Scientist: The target is Caenorhabditis elegans vitellogenin-1: SVCKVQKNQIRTFDDVLYNTPLTTCYSLIAKDCSEEPTFAVLSKKTEKNSEEMIIKVIRGEQEIVAQLQNEEIRVKVDGKKILSEDYSAHQIERLGESDIVIELPEGEVRFDGYTIKTQLPSYSRKNQLCGLCGNNDDESTNEFYTSDNTETKDIEEFHRSYLLKNEECE

The starting antibody Fv, numbered sequentially along its heavy (HC) and light (LC) chains, is: VH: EVQLVQSGAEVKKPGSSVKVSCKASGGTFSSYAISWVRQAPGQGLEWMGVIIPLFDKANYAQKFQGRVTITADESTSTAYMELSSLRSEDTAVYYCARGPSYRTTFDYWGQGTLVTVSS VL: NFMLTQPHSVSESPGKTVTISCTRSSGSIASNFVQWYQQRPGSAPTTVIYEDYQRPSGVPDRFSGSIDSSSNSASLTISGLKTEDEADYYCQSYDSSNHYWVFGGGTKLTVL

Predicted starting complex, target first:
Amino acid sequence: SVCKVQKNQIRTFDDVLYNTPLTTCYSLIAKDCSEEPTFAVLSKKTEKNSEEMIIKVIRGEQEIVAQLQNEEIRVKVDGKKILSEDYSAHQIERLGESDIVIELPEGEVRFDGYTIKTQLPSYSRKNQLCGLCGNNDDESTNEFYTSDNTETKDIEEFHRSYLLKNEECE
Amino acid sequence: EVQLVQSGAEVKKPGSSVKVSCKASGGTFSSYAISWVRQAPGQGLEWMGVIIPLFDKANYAQKFQGRVTITADESTSTAYMELSSLRSEDTAVYYCARGPSYRTTFDYWGQGTLVTVSS
Amino acid sequence: NFMLTQPHSVSESPGKTVTISCTRSSGSIASNFVQWYQQRPGSAPTTVIYEDYQRPSGVPDRFSGSIDSSSNSASLTISGLKTEDEADYYCQSYDSSNHYWVFGGGTKLTVL
């Protein structure tokens, strides 16, 4: 299953397409919401009116932050800039100058500054995922569960529940 | 501006427990790591453990395993550290400190909470 | 697991330069970032150097950090010493093998 975030739109793991204009605040894209969480994927816009994003992946105890700078992807692992020759030591693969894959425990995230693709095995999707990419339950008809696990048909309420708002972002 | 404000000083008897709070403001709470560090009188800094509230999962220094519990409440942006079976050598100032992940710098520190353990 | 060893104390006169060392006992000092914290008496620690060399906003440029792989150590250098620099200084780095933060033992800086 693949969730795609691009151009203020999200196509969920359950193939539901909706508009969600990300902000300069981080939003939770996908997270392992089991009793033993292993990863989270977050994203924000670089600027209010930009389609360019910054991605943050929390993987076990590691934080990976990536963004496009000067037409190249810049990667920090736990705050330390790393060069492309060191990517493999951190389970990151460079596919092109601006295109990377970050391994997850049971999948991967591909990112190029403008598109986030989160790919997970289909059988791992039963009610253990949360975030704007949905719960990956093979049901396209009831996909919007807020962060407190309440079903809603209000996309704005759904989006707000995964927004990590603070005083320095909008 | 990120700010970490801790609960007030406490006086405790041996064998009891203490729970210190650390309220964050002015920044994102859930995706940042909150560590607890203590400092006995005249001694250095000693890391106790950490939580990332988004994961609701804490890791502890081996020395404190079994006696310390670190939790977080996202709705109030508050982390807590509870230390049980208190001894006189647990008398210390307890600090919370924030960093972007388990493995990165502490960028902000709380003001400290003095816990005195005496009979 | 590794230790970070600092001199117990250093002293120097106002206007001069002091360097505080932080030696890692096993594994490479370059494996994880080194931070430096300043703690004035009665106060919480504050960060003066992070990510080996970087100064937070508000920290004067007379504070600098360095890494020496040949001696497996980090150093905090304070030039143009002022009496307000009198404090305890701690280095810190992450132990990836044991999943916890290691602090150095601390160095008391006296400005005479």

All structures and binding effects here are computed, and would need confirming by experiment.

What comes of lysines in place of HC Gly26 and Ser101, tyrosine in place of LC Ala30 and aspartate in place of LC Phe33?

Colleague: The trial ranks as poorly as the start, which stays. Neither has a reliable binding pose, so no contacts can be compared.

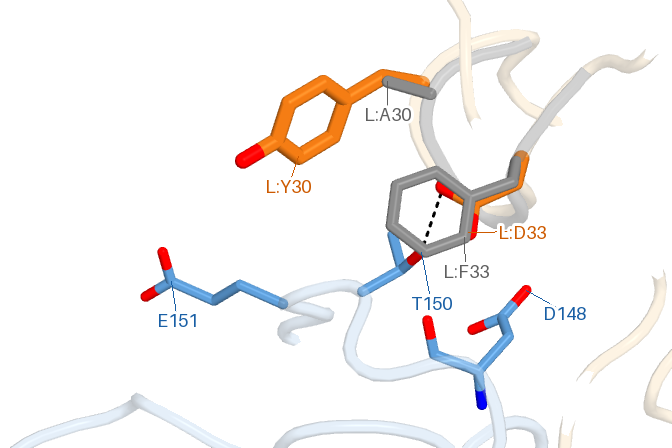
LC Phe33 to aspartate and Ala30 to tyrosine, overlaid on the new pose near target Asp148, Thr150 and Glu151, with old side chains gray, new ones orange and target residues blue. In every panel, a dashed line is a polar contact in that particular model; the text goes by what most predictions agree on, which may be fewer bonds.

Scientist: And isoleucines in place of HC Thr28 and Leu54, threonine in place of HC Ser31 and glycine in place of HC Asp56?

Colleague: It scores just as poorly and its placement remains uncertain, but it carries forward as the best design so far.

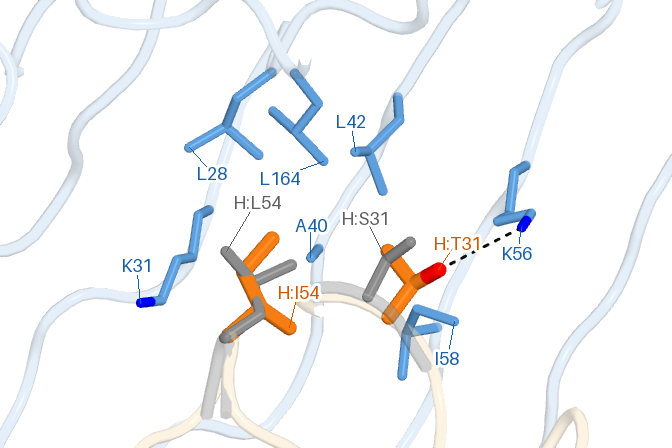
HC Leu54 to isoleucine and Ser31 to threonine, with target Lys31, Leu42 and Ile58.

Scientist: What about threonine, arginine and asparagine in place of HC Ile28, Ser30 and Thr31, respectively?

Colleague: The ranking is equally poor, again without a trustworthy interface. These mutations are dropped.

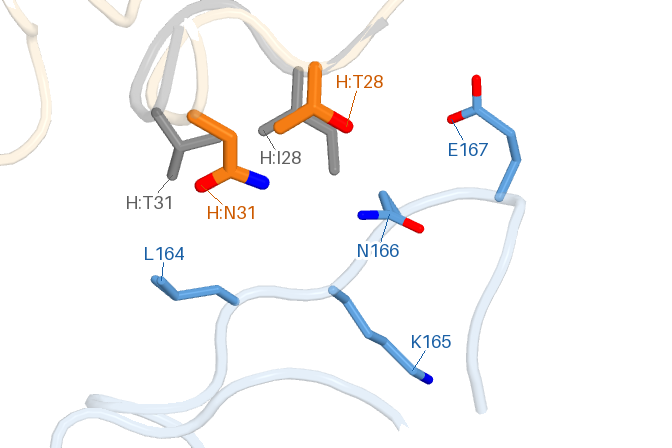
HC Thr31 to asparagine and Ile28 to threonine, overlaid near target Leu164 through Glu167.

Scientist: Suppose we put threonine, valine and asparagine in place of HC Ile28, Ala33 and Ser101, with aspartate and tyrosine in place of LC Asn32 and Phe33?

Colleague: That is predicted to strengthen binding greatly, and all five are kept. A defined pose emerges: HC Thr28 in CDR-H1 rests against target Tyr26 and Leu164, and HC Asn101 in CDR-H3 against target Asp78. LC Tyr33 grazes target Lys80, while HC Val33 and LC Asp32 make no lasting contact. No single mutation can take the credit, and HC Thr28 is evidently insufficient alone, since the start has it too.

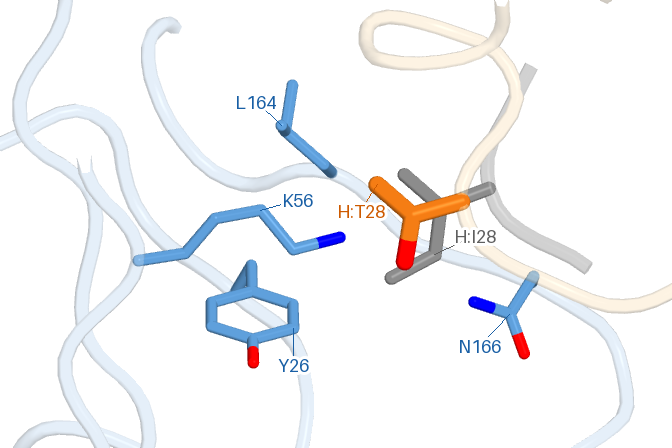
HC Ile28 to threonine, with target Tyr26, Leu164 and Asn166.

Scientist: How does arginine in place of HC Ile52 fare?

Colleague: It ranks about level with the best design so far and is set aside. The CDR-H2 isoleucine only brushes target Gly60, whereas the longer arginine lies against target Ile58 and hydrogen-bonds to the backbone of target Glu61. The added contacts bring no clear gain.

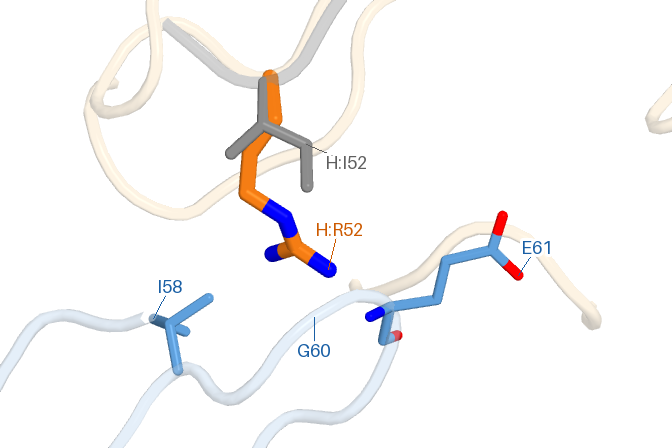
HC Ile52 to arginine, with target Ile58, Gly60 and Glu61.

Scientist: And phenylalanine in place of HC Thr28, asparagine in place of HC Lys57 and lysine in place of LC Tyr94?

Colleague: Together they are expected to reduce affinity sharply, so they are discarded. The pose becomes uncertain. Beforehand, HC Thr28 meets target Tyr26 and Leu164, HC Lys57 forms a salt bridge with target Glu36, and LC Tyr94 hydrogen-bonds to target Glu61. Neutral asparagine cannot keep that salt bridge, though any of the three could be responsible.

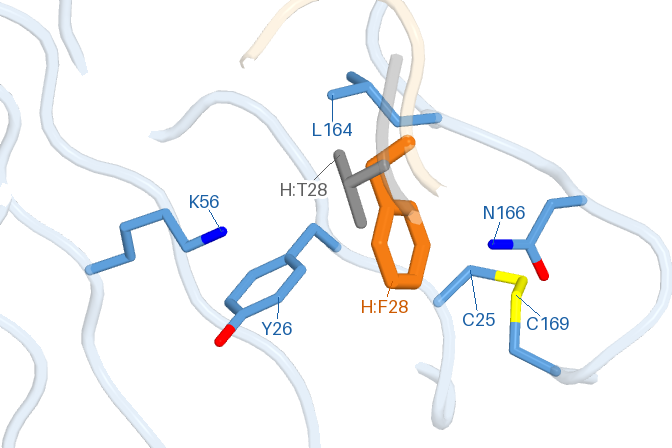
HC Thr28 to phenylalanine, with target Tyr26, Leu164 and Cys169.

Scientist: What of arginine in place of HC Gly26, lysine in place of HC Asn101 and glutamine in place of LC Glu51?

Colleague: This scores far below the best design so far and is dropped, with no dependable pose. The old residues supply a backbone hydrogen bond to target Glu167, packing against target Asp78 and a salt bridge to target Lys80, respectively. Losing glutamate's charge or glycine's backbone freedom may matter, but the effects cannot be separated.

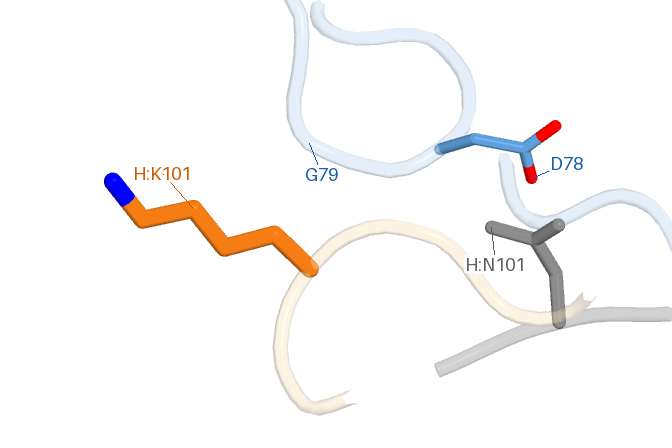
HC Asn101 to lysine, overlaid near target Asp78 and Gly79.

Scientist: What does tyrosine in place of HC Thr105 do?

Colleague: It is predicted to impair binding severely, so threonine stays. That CDR-H3 threonine has no stable target contact, yet replacing it leaves the pose unresolved. Perhaps the bulky ring disturbs the loop's shape.

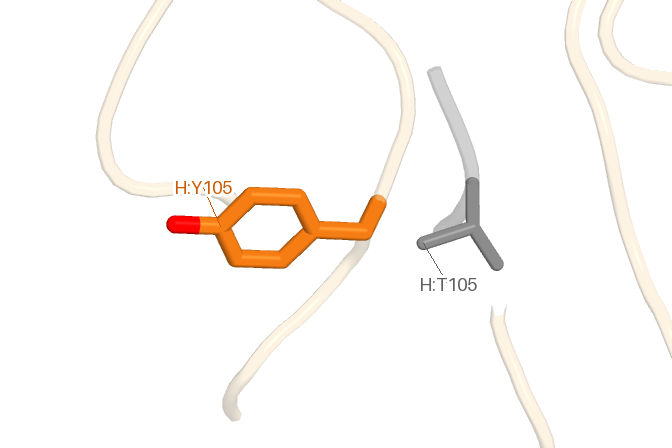
HC Thr105 to tyrosine, with no target residue close enough to show.

Scientist: And arginine, serine and alanine in place of HC Ile52, Gly99 and Thr105?

Colleague: The trio ranks higher and becomes the best design so far. HC Arg52 trades isoleucine's faint touch on target Gly60 for packing against target Ile58, and HC Ile54 gains contact with target Ala40. HC positions 99 and 105 hold no steady contact before or after. Since arginine alone makes little difference, the small CDR-H3 residues may help by adjusting the loop, independently or together with it.

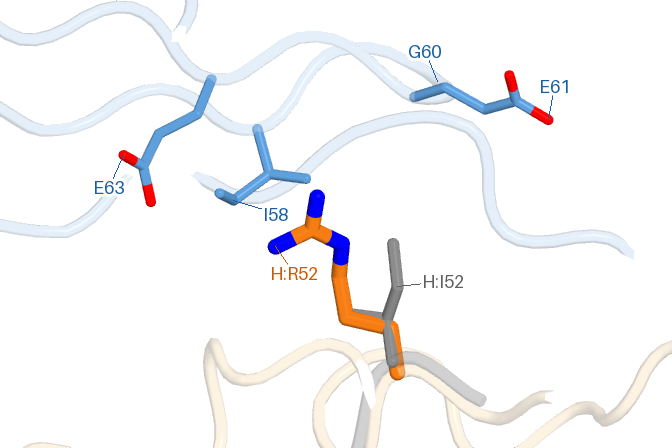
HC Ile52 to arginine, with target Ile58, Glu61 and Glu63.

Scientist: How about tyrosines in place of HC Thr28 and LC Ser96, with glutamate in place of HC Pro100?

Colleague: That scores slightly above the best design so far and is kept. Where HC Thr28 touches target Leu164, tyrosine spreads across target Tyr26, Leu164, Asn166 and Cys169, hydrogen-bonding to Asn166 and the Tyr26 backbone. A ring with a hydroxyl plausibly suits this partly nonpolar, partly polar patch. HC position 100 still only skims target Glu63, and LC position 96 stays unengaged.

Losses may offset the gain: HC Gly27 gives up its backbone hydrogen bond to target Asn166, and HC Thr31 and Ile54 part from target Leu42 and Ala40, respectively.

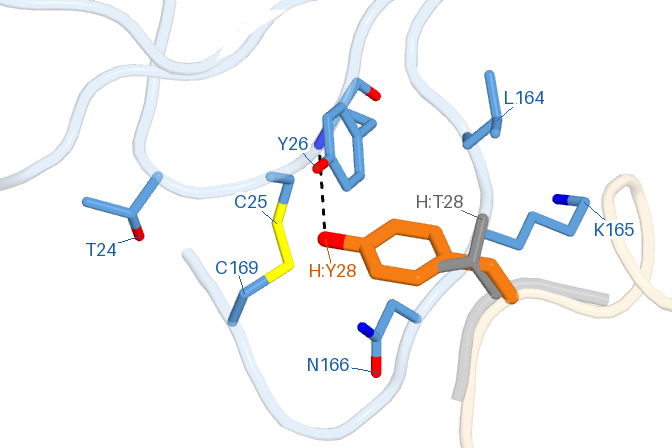
HC Thr28 to tyrosine, with target Tyr26, Leu164, Asn166 and Cys169.

Scientist: What follows from threonine in place of HC Tyr28, arginine in place of HC Glu100 and serine in place of LC Tyr96?

Colleague: The design ranks far lower and is discarded. HC Thr28 retains only the packing against target Tyr26 and Leu164, and LC Ser96 remains out of contact. HC Arg100 forms a salt bridge with target Glu63 and presses against target Asp78 and Gly79, while HC Gly27 and Thr31 regain contacts. However, HC Asn101 loses its hydrogen bond to the target Asp78 backbone, and HC Ser30 and Lys57 lose packing.

Two mutations simply restore residues from a design that ranks only slightly lower, so arginine is the likely cause, perhaps by shifting CDR-H3.

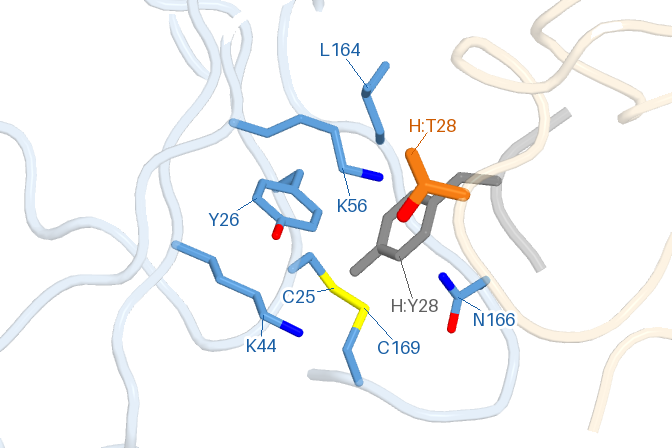
HC Tyr28 to threonine, with target Tyr26, Leu164 and Asn166.

Scientist: And glutamate in place of LC Gln54?

Colleague: Predicted binding is essentially unchanged, and glutamine stays. Neither residue engages the target from this CDR-L2 position. Gains elsewhere, including a salt bridge from HC Arg52 to target Glu63, may balance lost hydrogen bonds to target Asp78 and Lys80.

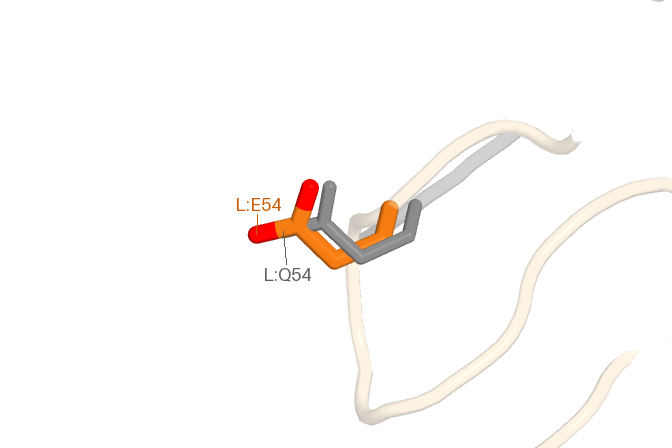
LC Gln54 to glutamate, with no target residue nearby to draw.

Scientist: What about asparagine in place of LC Tyr53 and glycine in place of LC Tyr100?

Colleague: The pair scores about the same and is not adopted. Neither position contacts the target consistently, before or after, which may be why the rings seem dispensable despite some reshuffled HC contacts.

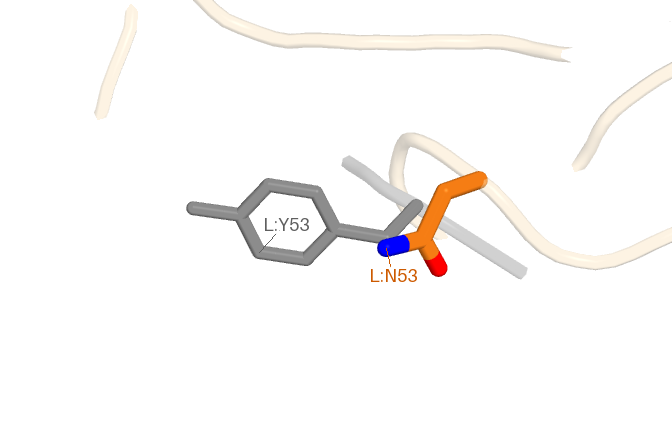
LC Tyr53 to asparagine, with no target residue in range.

Scientist: And aspartate in place of HC Phe55?

Colleague: It is predicted to weaken binding greatly and is rejected. The CDR-H2 phenylalanine nestles against target Pro37, Phe39 and Ile58, and with aspartate no reliable pose remains. A short, charged side chain probably cannot replace the ring on this hydrophobic patch.

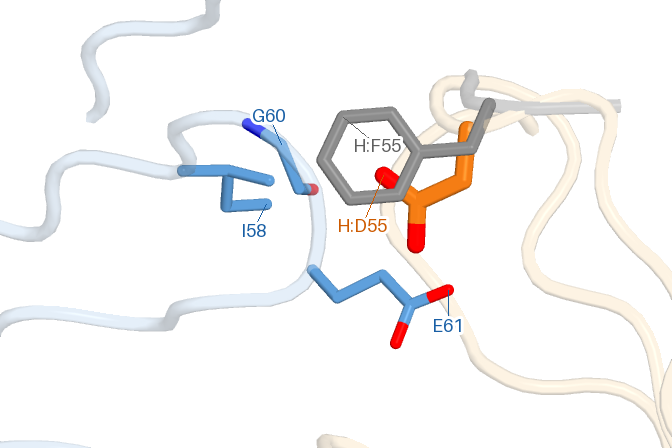
HC Phe55 to aspartate, overlaid near target Ile58, Gly60 and Glu61.

Scientist: Which design is best overall?

Colleague: The one from the trial introducing HC Tyr28, HC Glu100 and LC Tyr96. It ranks far higher than the start and has a confidently predicted interface: VH: EVQLVQSGAEVKKPGSSVKVSCKASGGYFSTYVISWVRQAPGQGLEWMGVIRPIFGKANYAQKFQGRVTITADESTSTAYMELSSLRSEDTAVYYCARSENYRTAFDYWGQGTLVTVSS VL: NFMLTQPHSVSESPGKTVTISCTRSSGSIASDYVQWYQQRPGSAPTTVIYEDYQRPSGVPDRFSGSIDSSSNSASLTISGLKTEDEADYYCQSYDYSNHYWVFGGGTKLTVL

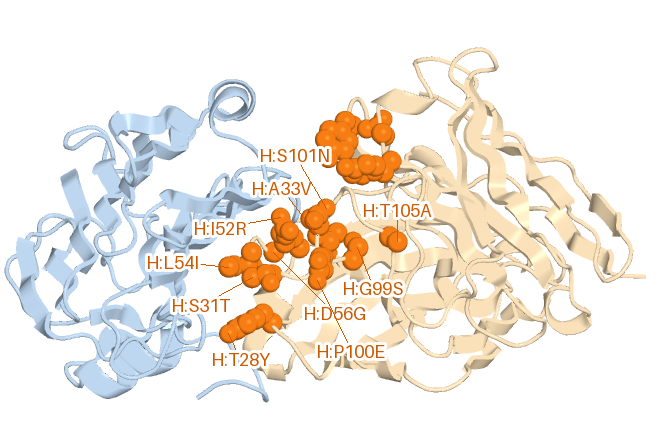
The final complex, with the target pale blue, the binder pale orange and side chains that differ from the start as orange spheres.

Scientist: What does this target want from a binder?

Colleague: The predictions favor a hydrophobic ring at HC 55 against target Pro37, Phe39 and Ile58, with HC Thr31, Arg52 and Ile54 packing nearby. More tentatively, they favor tyrosine at HC 28 beside target Tyr26 and Leu164.

The preferred polar contacts, though not tested singly, pair HC Lys57 with target Glu36, LC Glu51 and Tyr33 with target Lys80, and HC Asn101 with target Asp78. LC Tyr94 and His99 hydrogen-bond to target Glu61, with HC Tyr102 alongside.

The predictions also favor keeping HC 105 small, and avoiding aspartate at HC 55 and probably arginine at HC 100, despite the salt bridge it offers.